# Mutating a minibinder against a DUF192 domain-containing protein

The site on this DUF192 domain-containing protein from Idiomarina posed a mixed chemical problem. Prolines, small aliphatic groups and aromatic rings lay among serines, loop backbone and an arginine, so a binder had to cover nonpolar surface while satisfying polar groups nearby.

Target sequence: MKKLMLLGVASAFSFSALAQQWSVPAPQDFDQGYVCLDGVDQPIQVEFADSVAQQARGLMQRTELGEYSGMLFRYPNQRPGGSGFWMYQTLIPLDIAYLAKDGSIVKTFTMMPCGSDDPRQCRSYAPGKPYHDVLELNAGFLAKHDIRIGDHVRVNPPLNDNEQCHNN

Starting binder, 86 residues: MTVEEKLELLELVKEKAEAKGTEVEFGEELIDGYYLDSEVEVVGNEVFIDAFAYDGEDLSLPLAEVLVIYNLETDVIFFRFVEFEN

Modelled complex:
């Protein structure tokens, strides 16, 4: 059984012979919650991408994302720093924050839509450091709020009486 | 290409989703001198596999990530490879 390996090898085979027939994974349902990000008083409403299918779908095909809205990808184990996210079938630019297990930001990017229907043309935005979870937001959110490496993301923490995050 | 041709495209998408009775399984497994750590999910007509291959003699050394989405109805295999530099 070897036919498929001939199709899968990047430099040794023509990727055009593997022309992707898959367009977008089916839509998924996501549980919802919020996160608090250091220095941001308003809680960020998130959809949780916890399963492989949810994570493969991500924010694909979304035409907008609320200002204080995002998606939190949660993995059962630490992921290698070479495992980068991509913007295949993603129609809006996004900020991404790669998180350590304790919720601290270890790397960020602003990512642009791939612009190609050929997934092999889509950039991998690898953090170069191990990570455990990933937060995606509207592009520009991190800069607007002066978010930096080391800032913390907390999942569903208690809010104050005004439904705002407790920032010290 | 290899990491044994990306583990012979995850054993030909586990023998074309076990001849369409589906199952699959993987998880953690040693294959041909590599350590495979994978997550598998079936949703509707799609089989999702996100797999990491490590050196079998050094499990701290990730070599590649393989994402596969196999459509049970159309028989289409979509895949993405990520090769690590370490």
């Amino acid at each position: 059984m070897k036919k498929l390996m001939l199709l899968g090898v990047a430099s040794a085979f023509s990727f055009s012979a593997l022309a992707q027939q898959w367009s977008v994974p089916a839509p998924q349902d996501f549980d919802q919650g919020y996160v608090c990000l250091d220095g941001v008083d308003q809680p960020i409403q998130v959809e949780f991408a916890d399963s492989v299918a949810q994570q493969a779908r991500g924010l694909m095909q979304r035409t907008e994302l609320g200002e204080y809205s995002g998606m939190l990808f949660r993995y059962p184990n630490q992921r290698p720093g070479g495992s980068g996210f991509w913007m295949y079938q993603t129609l809006i630019p996004l900020d991404i924050a790669y998180l350590a297990k304790d919720g601290s930001i270890v790397k960020t990017f602003t990512m642009m839509p791939c612009g190609s229907d050929d997934p092999r043309q889509c950039r991998s935005y690898a953090p170069g450091k191990p990570y455990h979870d990933v937060l995606e937001l509207n592009a520009g959110f991190l800069a607007k709020h002066d978010i930096r490496i080391g800032d913390h993301v907390r999942v569903n923490p208690p809010l104050n009486d005004n439904e705002q995050c407790h920032n010290n | 290409m290899t990491v044994e041709e990306k583990l012979e495209l995850l054993e030909l998408v586990k023998e074309k989703a076990e001849a369409k009775g589906t199952e699959v399984e993987f998880g953690e497994e040693l294959i041909d001198g590599y350590y495979l750590d994978s997550e598998v999910e079936v949703v509707g007509n799609e089989v999702f596999i996100d797999a990491f291959a490590y050196d079998g003699e050094d499990l701290s050394l990730p070599l590649a990530e393989v994402l596969v989405i196999y459509n049970l109805e159309t028989d289409v295999i979509f895949f993405r490879f990520v090769e690590f530099e370490n």

Every structure and every effect on binding here was computed, not measured. Each round mutated the best binder so far, called the baseline, and was compared with it.

## Round 1: R80K

Binder Arg80, on strand 5, packed against target Trp86 and hydrogen-bonded to Ser124 and the Gly84 backbone. Introduced into the baseline, R80K produced a predicted loss in binding. Lysine kept the charge and the Trp86 contact but neither hydrogen bond, suggesting that arginine's branched guanidinium group offered more than charge.

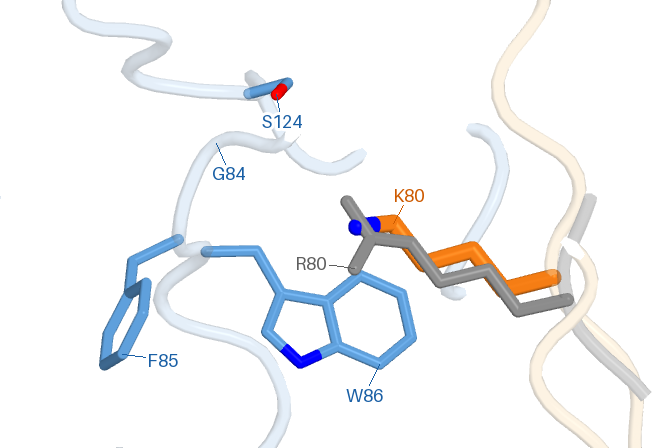
R80K near target Gly84, Trp86 and Ser124, with the old side chain gray, the new one orange and target residues blue. Each close-up shows one of several predicted models, with close polar atoms joined by dashes; the text follows the consensus of the predictions, so the two can differ.

## Round 2: L12Y and F84W

Both binder positions lay in loops: Leu12 had no steady contact, while Phe84 covered target Pro80, Gly82 and Ser83. Predicted binding strength for the variant seemed lower than for the baseline. Tyr12 reached target Leu18 and Trp84 kept the same partners, so the contacts did not explain the loss.

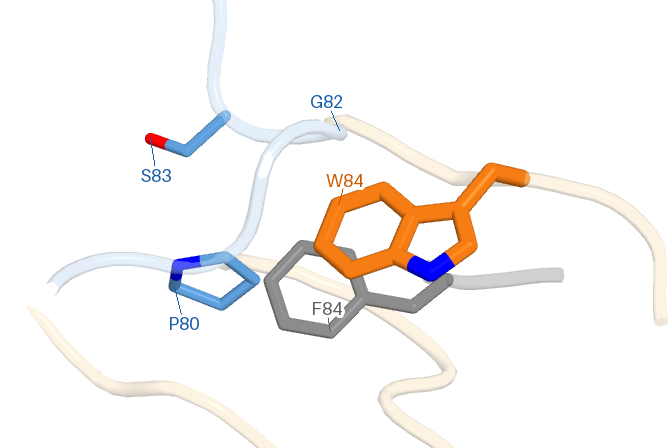
F84W beside target Pro80, Gly82 and Ser83.

## Round 3: E39Q and F79R

Binder Glu39, on strand 2, rested against target Val52; binder Phe79, on strand 5, had no lasting partner. Under these mutations, the modelled interface became neither stronger nor weaker. Contacts were unchanged, suggesting that the negative charge at 39 was dispensable. The baseline stood.

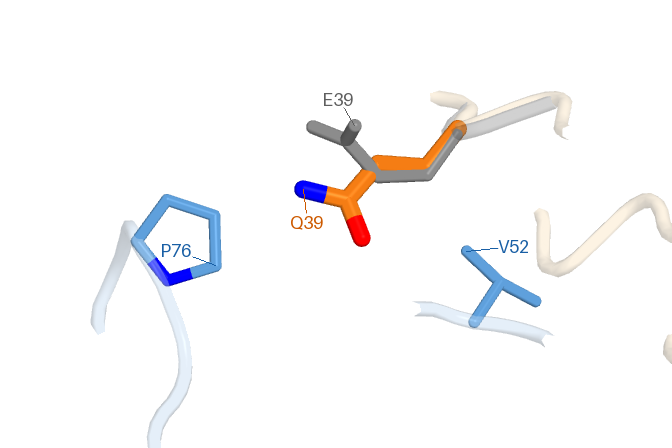
E39Q near target Val52 and Pro76.

## Round 4: D50N, E65H and R80M

Binder Asp50 (strand 3) and Glu65 (strand 4) formed salt bridges with target Arg79, Glu65 also bonded to Ser83, and binder Arg80 held Gly84, Trp86 and Ser124. The variant was flagged by the prediction as probably far looser than the baseline. It could not be placed reliably on the target. Removing both carboxylates and the guanidinium plausibly cost too many polar anchors, though their shares could not be separated.

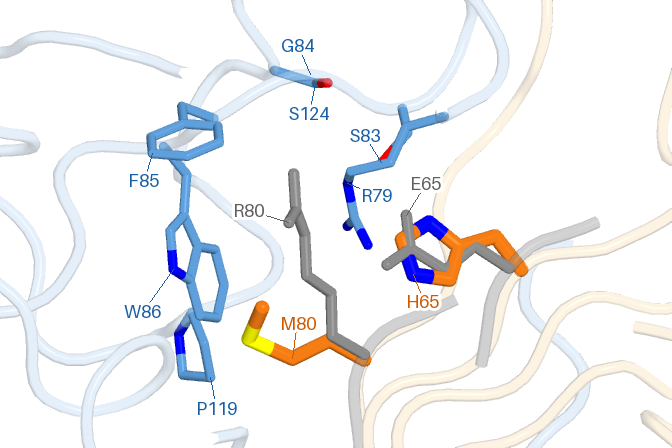
R80M and E65H laid onto the earlier design's pose, near target Arg79, Ser83, Gly84 and Trp86.

## Round 5: E39R

Binder Glu39 touched only target Val52. Introduced alone, E39R produced a predicted gain in binding and became the baseline. In a shifted pose, Arg39 packed against target Val52 and Pro76 and hydrogen-bonded to Gln55, while binder Glu41 also met Val52. The longer reach apparently outweighed the like charge of nearby target Arg79.

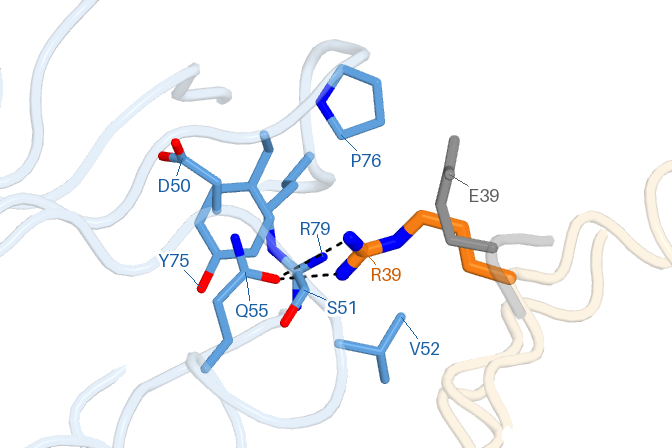
E39R among target Val52, Gln55, Pro76 and Arg79.

## Round 6: V40T, E46Q and F52L

Binder Val40, on strand 2, had no steady partner. On strand 3, Glu46 bonded to the target's Ala26 backbone, and Phe52 covered target Arg79, Pro80 and Ser83. Computed binding strength seemed higher than for the baseline, and all three mutations were carried forward.

Thr40 grazed target Val52, Gln46 kept the backbone bond, and Leu52 gave up Ser83. As the pose moved, binder Leu67 gained target Ala56 and binder Glu41 stopped packing on Val52. The binder may have seated better, but no single mutation could be credited.

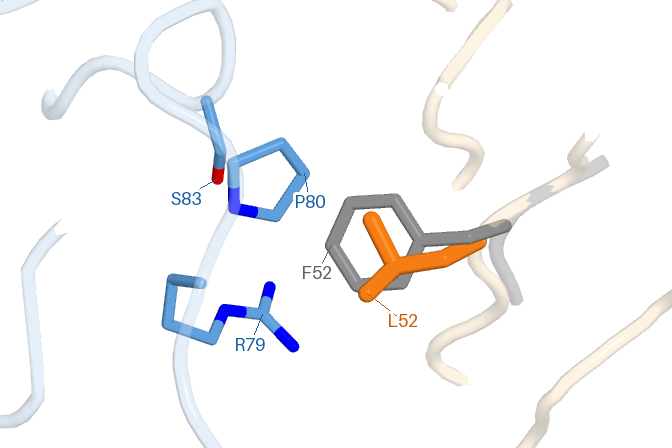
F52L against target Arg79, Pro80 and Ser83.

## Round 7: V82E

Binder Val82, on strand 5, only brushed target Gly82. Under V82E, the predicted interface stayed about as strong, and the baseline stood. Glutamate bonded to target Ser124 and the Gly84 backbone, but binder Leu52 and Leu67 slipped off target Arg79 and Ala56. Gains and losses may have cancelled.

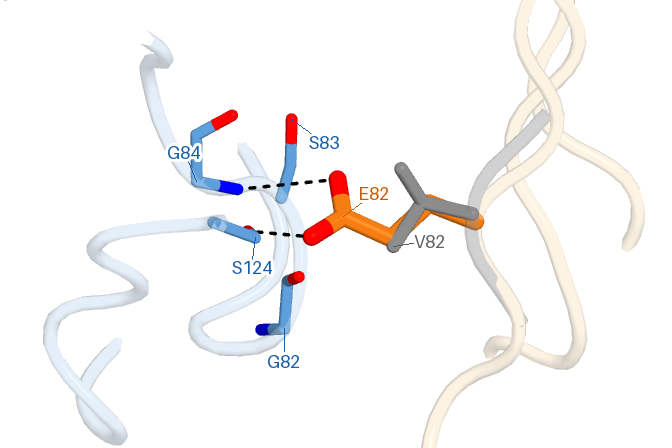
V82E near target Gly82, Gly84 and Ser124.

## Round 8: E65D, F78D and F84V

Binder Glu65 held target Arg79 and Ser83, Phe78 on strand 5 packed against target Trp22, Trp86, Tyr88 and Pro119, and Phe84 covered the Pro80 loop. The prediction flagged the variant as probably looser than the baseline.

Asp65 preserved its polar contacts. Asp78 kept Trp22 and bonded to Ser23 but left the other three partners, and Val84 retained only Pro80. New contacts elsewhere apparently could not replace the surface two rings had buried.

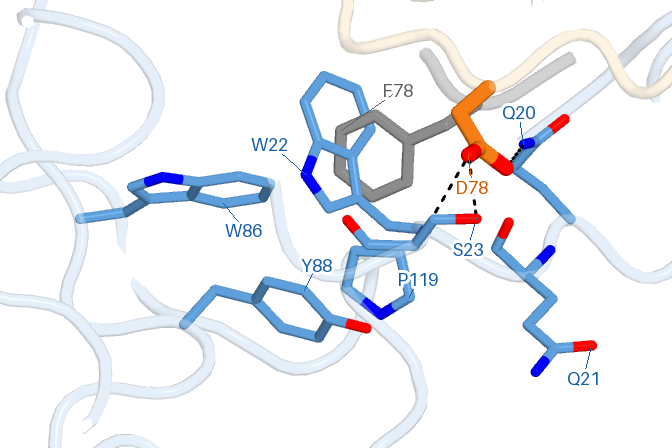
F78D near target Trp22, Ser23, Trp86, Tyr88 and Pro119.

## Round 9: R39E, E41S and F48W

Binder Arg39 engaged target Val52, Gln55 and Pro76. Glu41, on strand 2, bonded to target Ser51 and the Val52 and Ala53 backbone, while Phe48, on strand 3, sat against target Pro25, Val52, Ala53 and Ala56. Together, the mutations produced a large predicted loss in binding, and no dependable pose emerged. Glu39 had been tolerated earlier, so serine's short reach or tryptophan's bulk probably contributed.

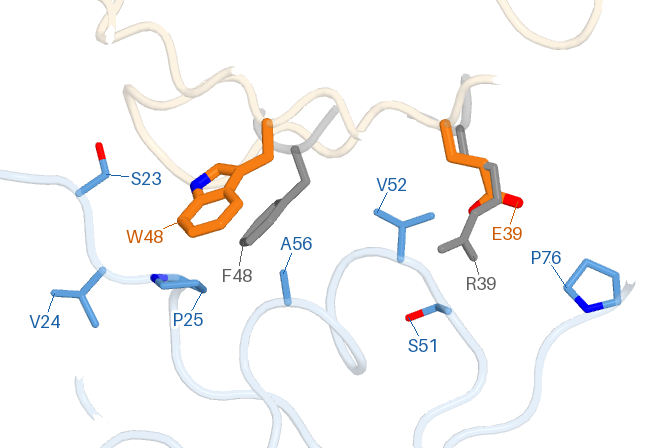
F48W and R39E near target Pro25, Val52, Ala56 and Pro76.

## Round 10: L52N, F79L and R80Y

Binder Leu52 lay against target Arg79 and Pro80, Phe79 lacked a partner, and Arg80 now held only target Trp86 and the Gly84 backbone. Predicted binding strength seemed lower than for the baseline. Asn52 traded Arg79 packing for a Ser83 hydrogen bond, and Leu79 grazed target Leu7. Tyr80 kept Trp86 but lost the backbone bond, one plausible cause.

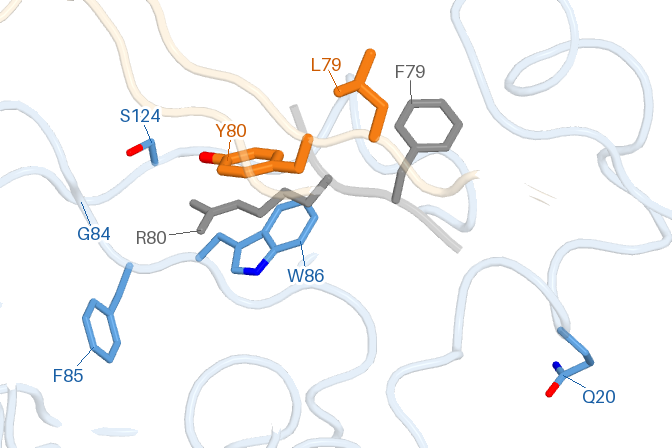
R80Y and F79L, with target Gln20, Gly84, Trp86 and Ser124.

## Round 11: F48L and F78H

Binder Phe48 filled the target patch between Pro25 and Ala56, and Phe78 met target Trp22, Trp86, Tyr88 and Pro119. Under these mutations, the modelled interface became weaker. Leu48 reached only Ala53. His78, like Asp78, kept Trp22 and bonded to Ser23 while abandoning its other partners. Either loss of nonpolar packing could have been responsible.

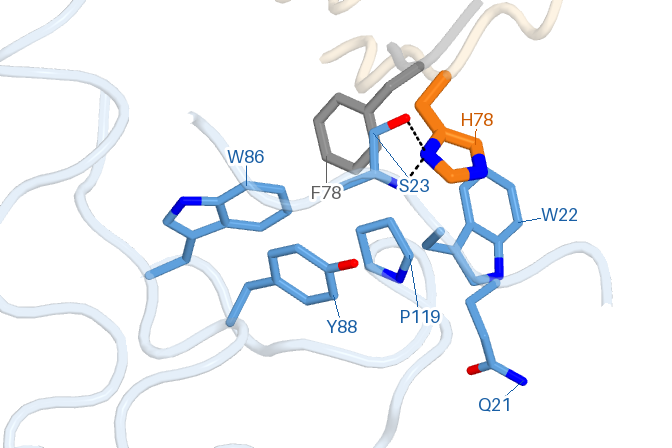
F78H near target Trp22, Ser23, Trp86, Tyr88 and Pro119.

## Round 12: R80F

Binder Arg80 combined packing on target Trp86 with its Gly84 backbone bond. R80F was flagged by the prediction as probably much looser than the baseline. The ring touched Trp86 and Pro119 but could not make that bond. The pose shifted and binder Phe78 lost Trp86, suggesting that the new ring also unsettled its neighbour.

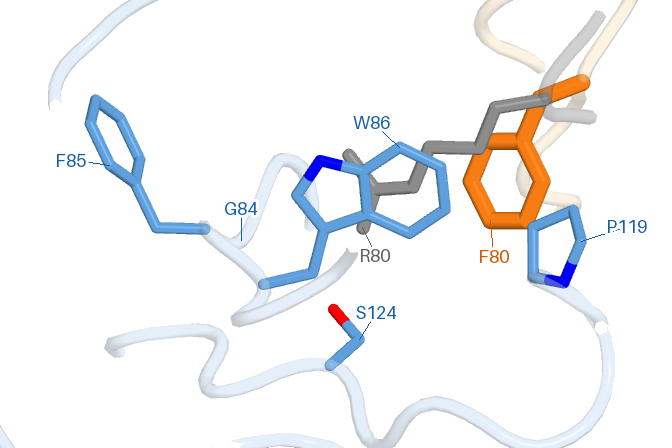
R80F near target Gly84, Trp86 and Pro119.

## Round 13: K16A and F48L

Binder Lys16, in a loop, had no steady contact; Phe48 spanned target Pro25, Val52, Ala53 and Ala56. Introduced into the baseline, the pair produced a predicted loss in binding. Ala16 remained without a partner, and Leu48 again kept only Ala53. Leucine was probably too small for the patch, although an indirect effect of K16A was not excluded.

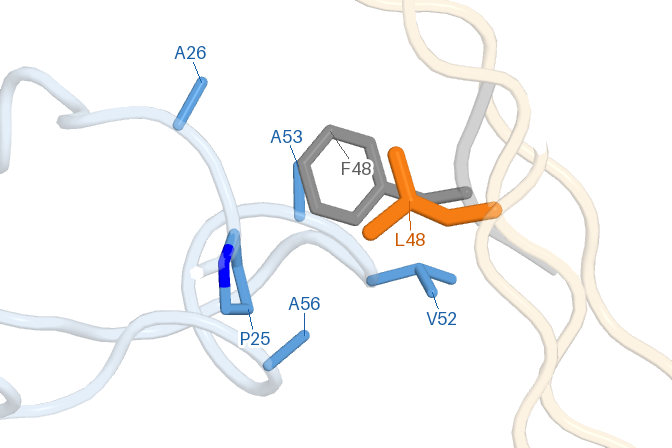
F48L among target Pro25, Val52, Ala53 and Ala56.

## Round 14: R80I, V82Q and F84N

Binder Arg80 held target Gly84 and Trp86, Val82 skimmed target Gly82, and Phe84 covered target Pro80, Gly82 and Ser83. Computed binding strength seemed lower than for the baseline. Ile80 kept only Trp86, while Gln82 and Asn84 found no stable partners. Binder Leu52 also came away, suggesting a looser hold along this target loop.

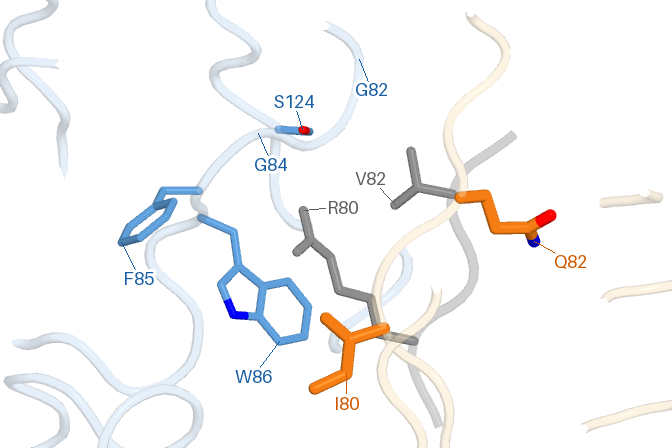
R80I and V82Q near target Gly82, Gly84 and Trp86.

## Round 15: E41M

Binder Glu41 hydrogen-bonded to target Ser51 and the backbone of Val52 and Ala53. Under E41M alone, the predicted interface became much weaker. Methionine packed against Ser51 and Ala53 but made none of those bonds. Exposed backbone NH groups at a helix start suit a carboxylate, and covering them with a nonpolar chain was probably costly.

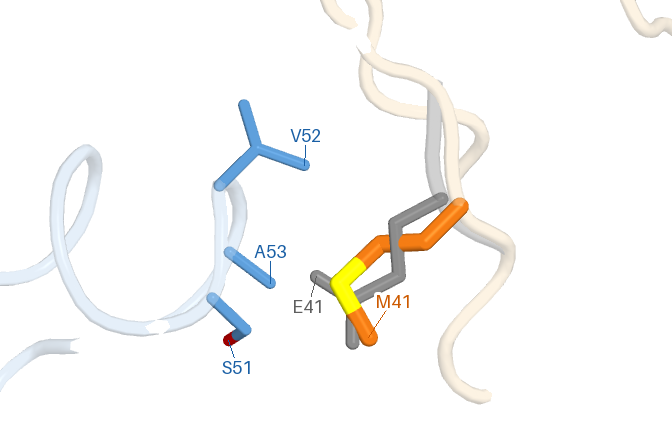
E41M beside target Ser51, Val52 and Ala53.

## Round 16: R80M

Binder Arg80 lay along target Trp86 and bonded to the Gly84 backbone. The prediction flagged R80M as probably looser than the baseline. Methionine kept Trp86, but binder Phe78 lost target Tyr88 as the pose moved. Like every modelled replacement here, it lacked the Gly84 bond, the likeliest common cause.

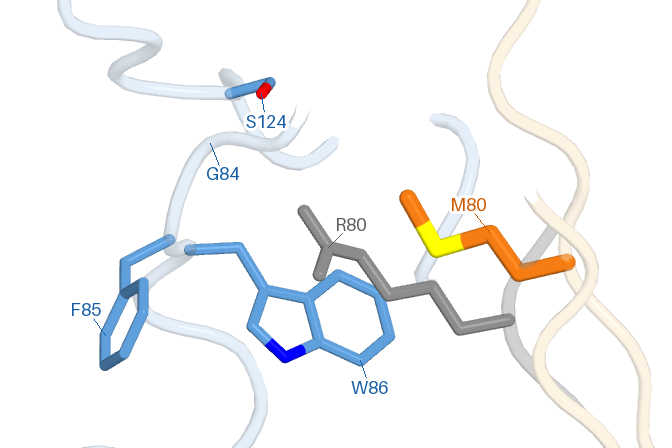
R80M near target Gly84, Trp86 and Ser124.

## Round 17: F79H and F84V

Binder Phe79 had no consistent partner, whereas Phe84 covered target Pro80, Gly82 and Ser83. The pair produced a large predicted loss in binding. Neither new residue held a steady contact. Valine was probably too short to cover the loop, though His79 may have contributed indirectly.

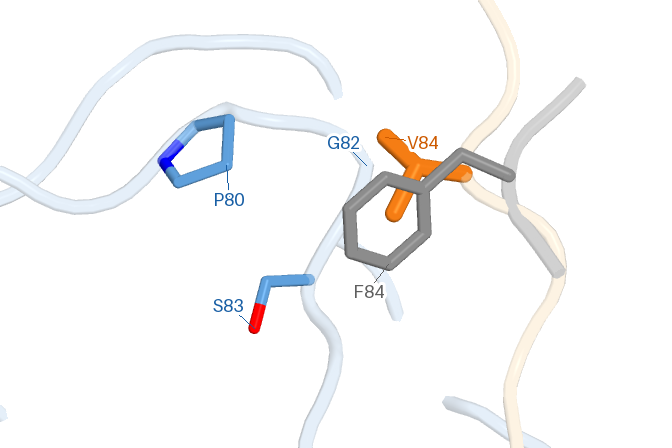
F84V near target Pro80, Gly82 and Ser83.

## Round 18: V43F and F79E

Binder Val43, on strand 2, lightly touched target Gln28 and Ala53, and Phe79 had no steady contact. Predicted binding strength seemed higher than for the baseline, and both mutations were kept.

Phe43 packed against target Ala26 and Gln28, while Glu79 merely grazed Pro119. Binder Glu41 gained packing on Val52 and Ala53, and Leu67 lost Ala56. The ring's added coverage was the likelier cause, but neither mutation was tested alone.

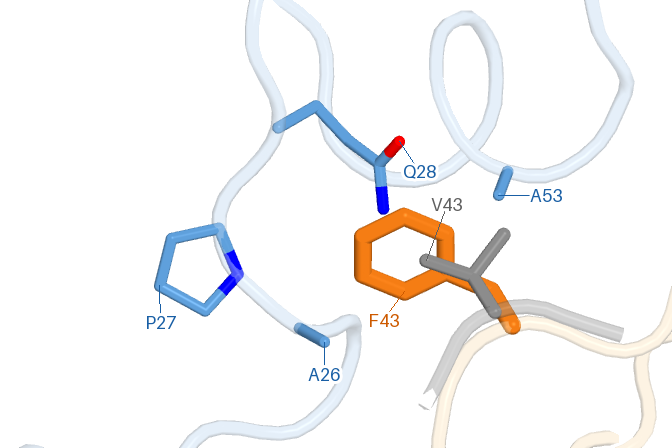
V43F near target Ala26, Pro27, Gln28 and Ala53.

## What the target wanted from a binder

The best design carried E39R, V40T, V43F, E46Q, F52L and F79E. It had a confidently modelled interface and was predicted to bind far better than the start.

Final binder: MTVEEKLELLELVKEKAEAKGTEVEFGEELIDGYYLDSRTEVFGNQVFIDALAYDGEDLSLPLAEVLVIYNLETDVIFERFVEFEN

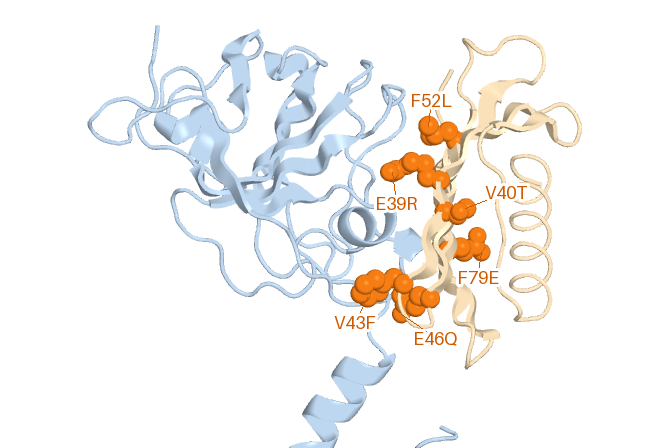
The final complex, target pale blue and binder pale orange, with side chains that differ from the start as orange spheres.

The predictions favored three polar residues on the binder, each supported by single mutations: Glu41 at target Ser51 to Ala53, Arg80 at target Gly84 and Trp86, and Arg39 reaching target Gln55 and Pro76. Binder Asp50 and Glu65 paired with target Arg79, though their importance was never isolated.

On evidence from combined mutations, the predictions also favored phenylalanine at binder 48 against target Pro25 and the Val52 helix, at 78 against Trp86, Tyr88 and Pro119, at 84 over the Pro80 loop, and probably at 43 beside Ala26 and Gln28. Leucine sufficed at 52.

The changes to avoid were replacing Arg80, even with lysine, making position 41 nonpolar, and putting smaller or polar side chains at 48, 78 or 84. Tryptophan at 48 or 84 showed no predicted benefit, and new hydrogen bonds that came at the expense of packing did not strengthen the modelled interface.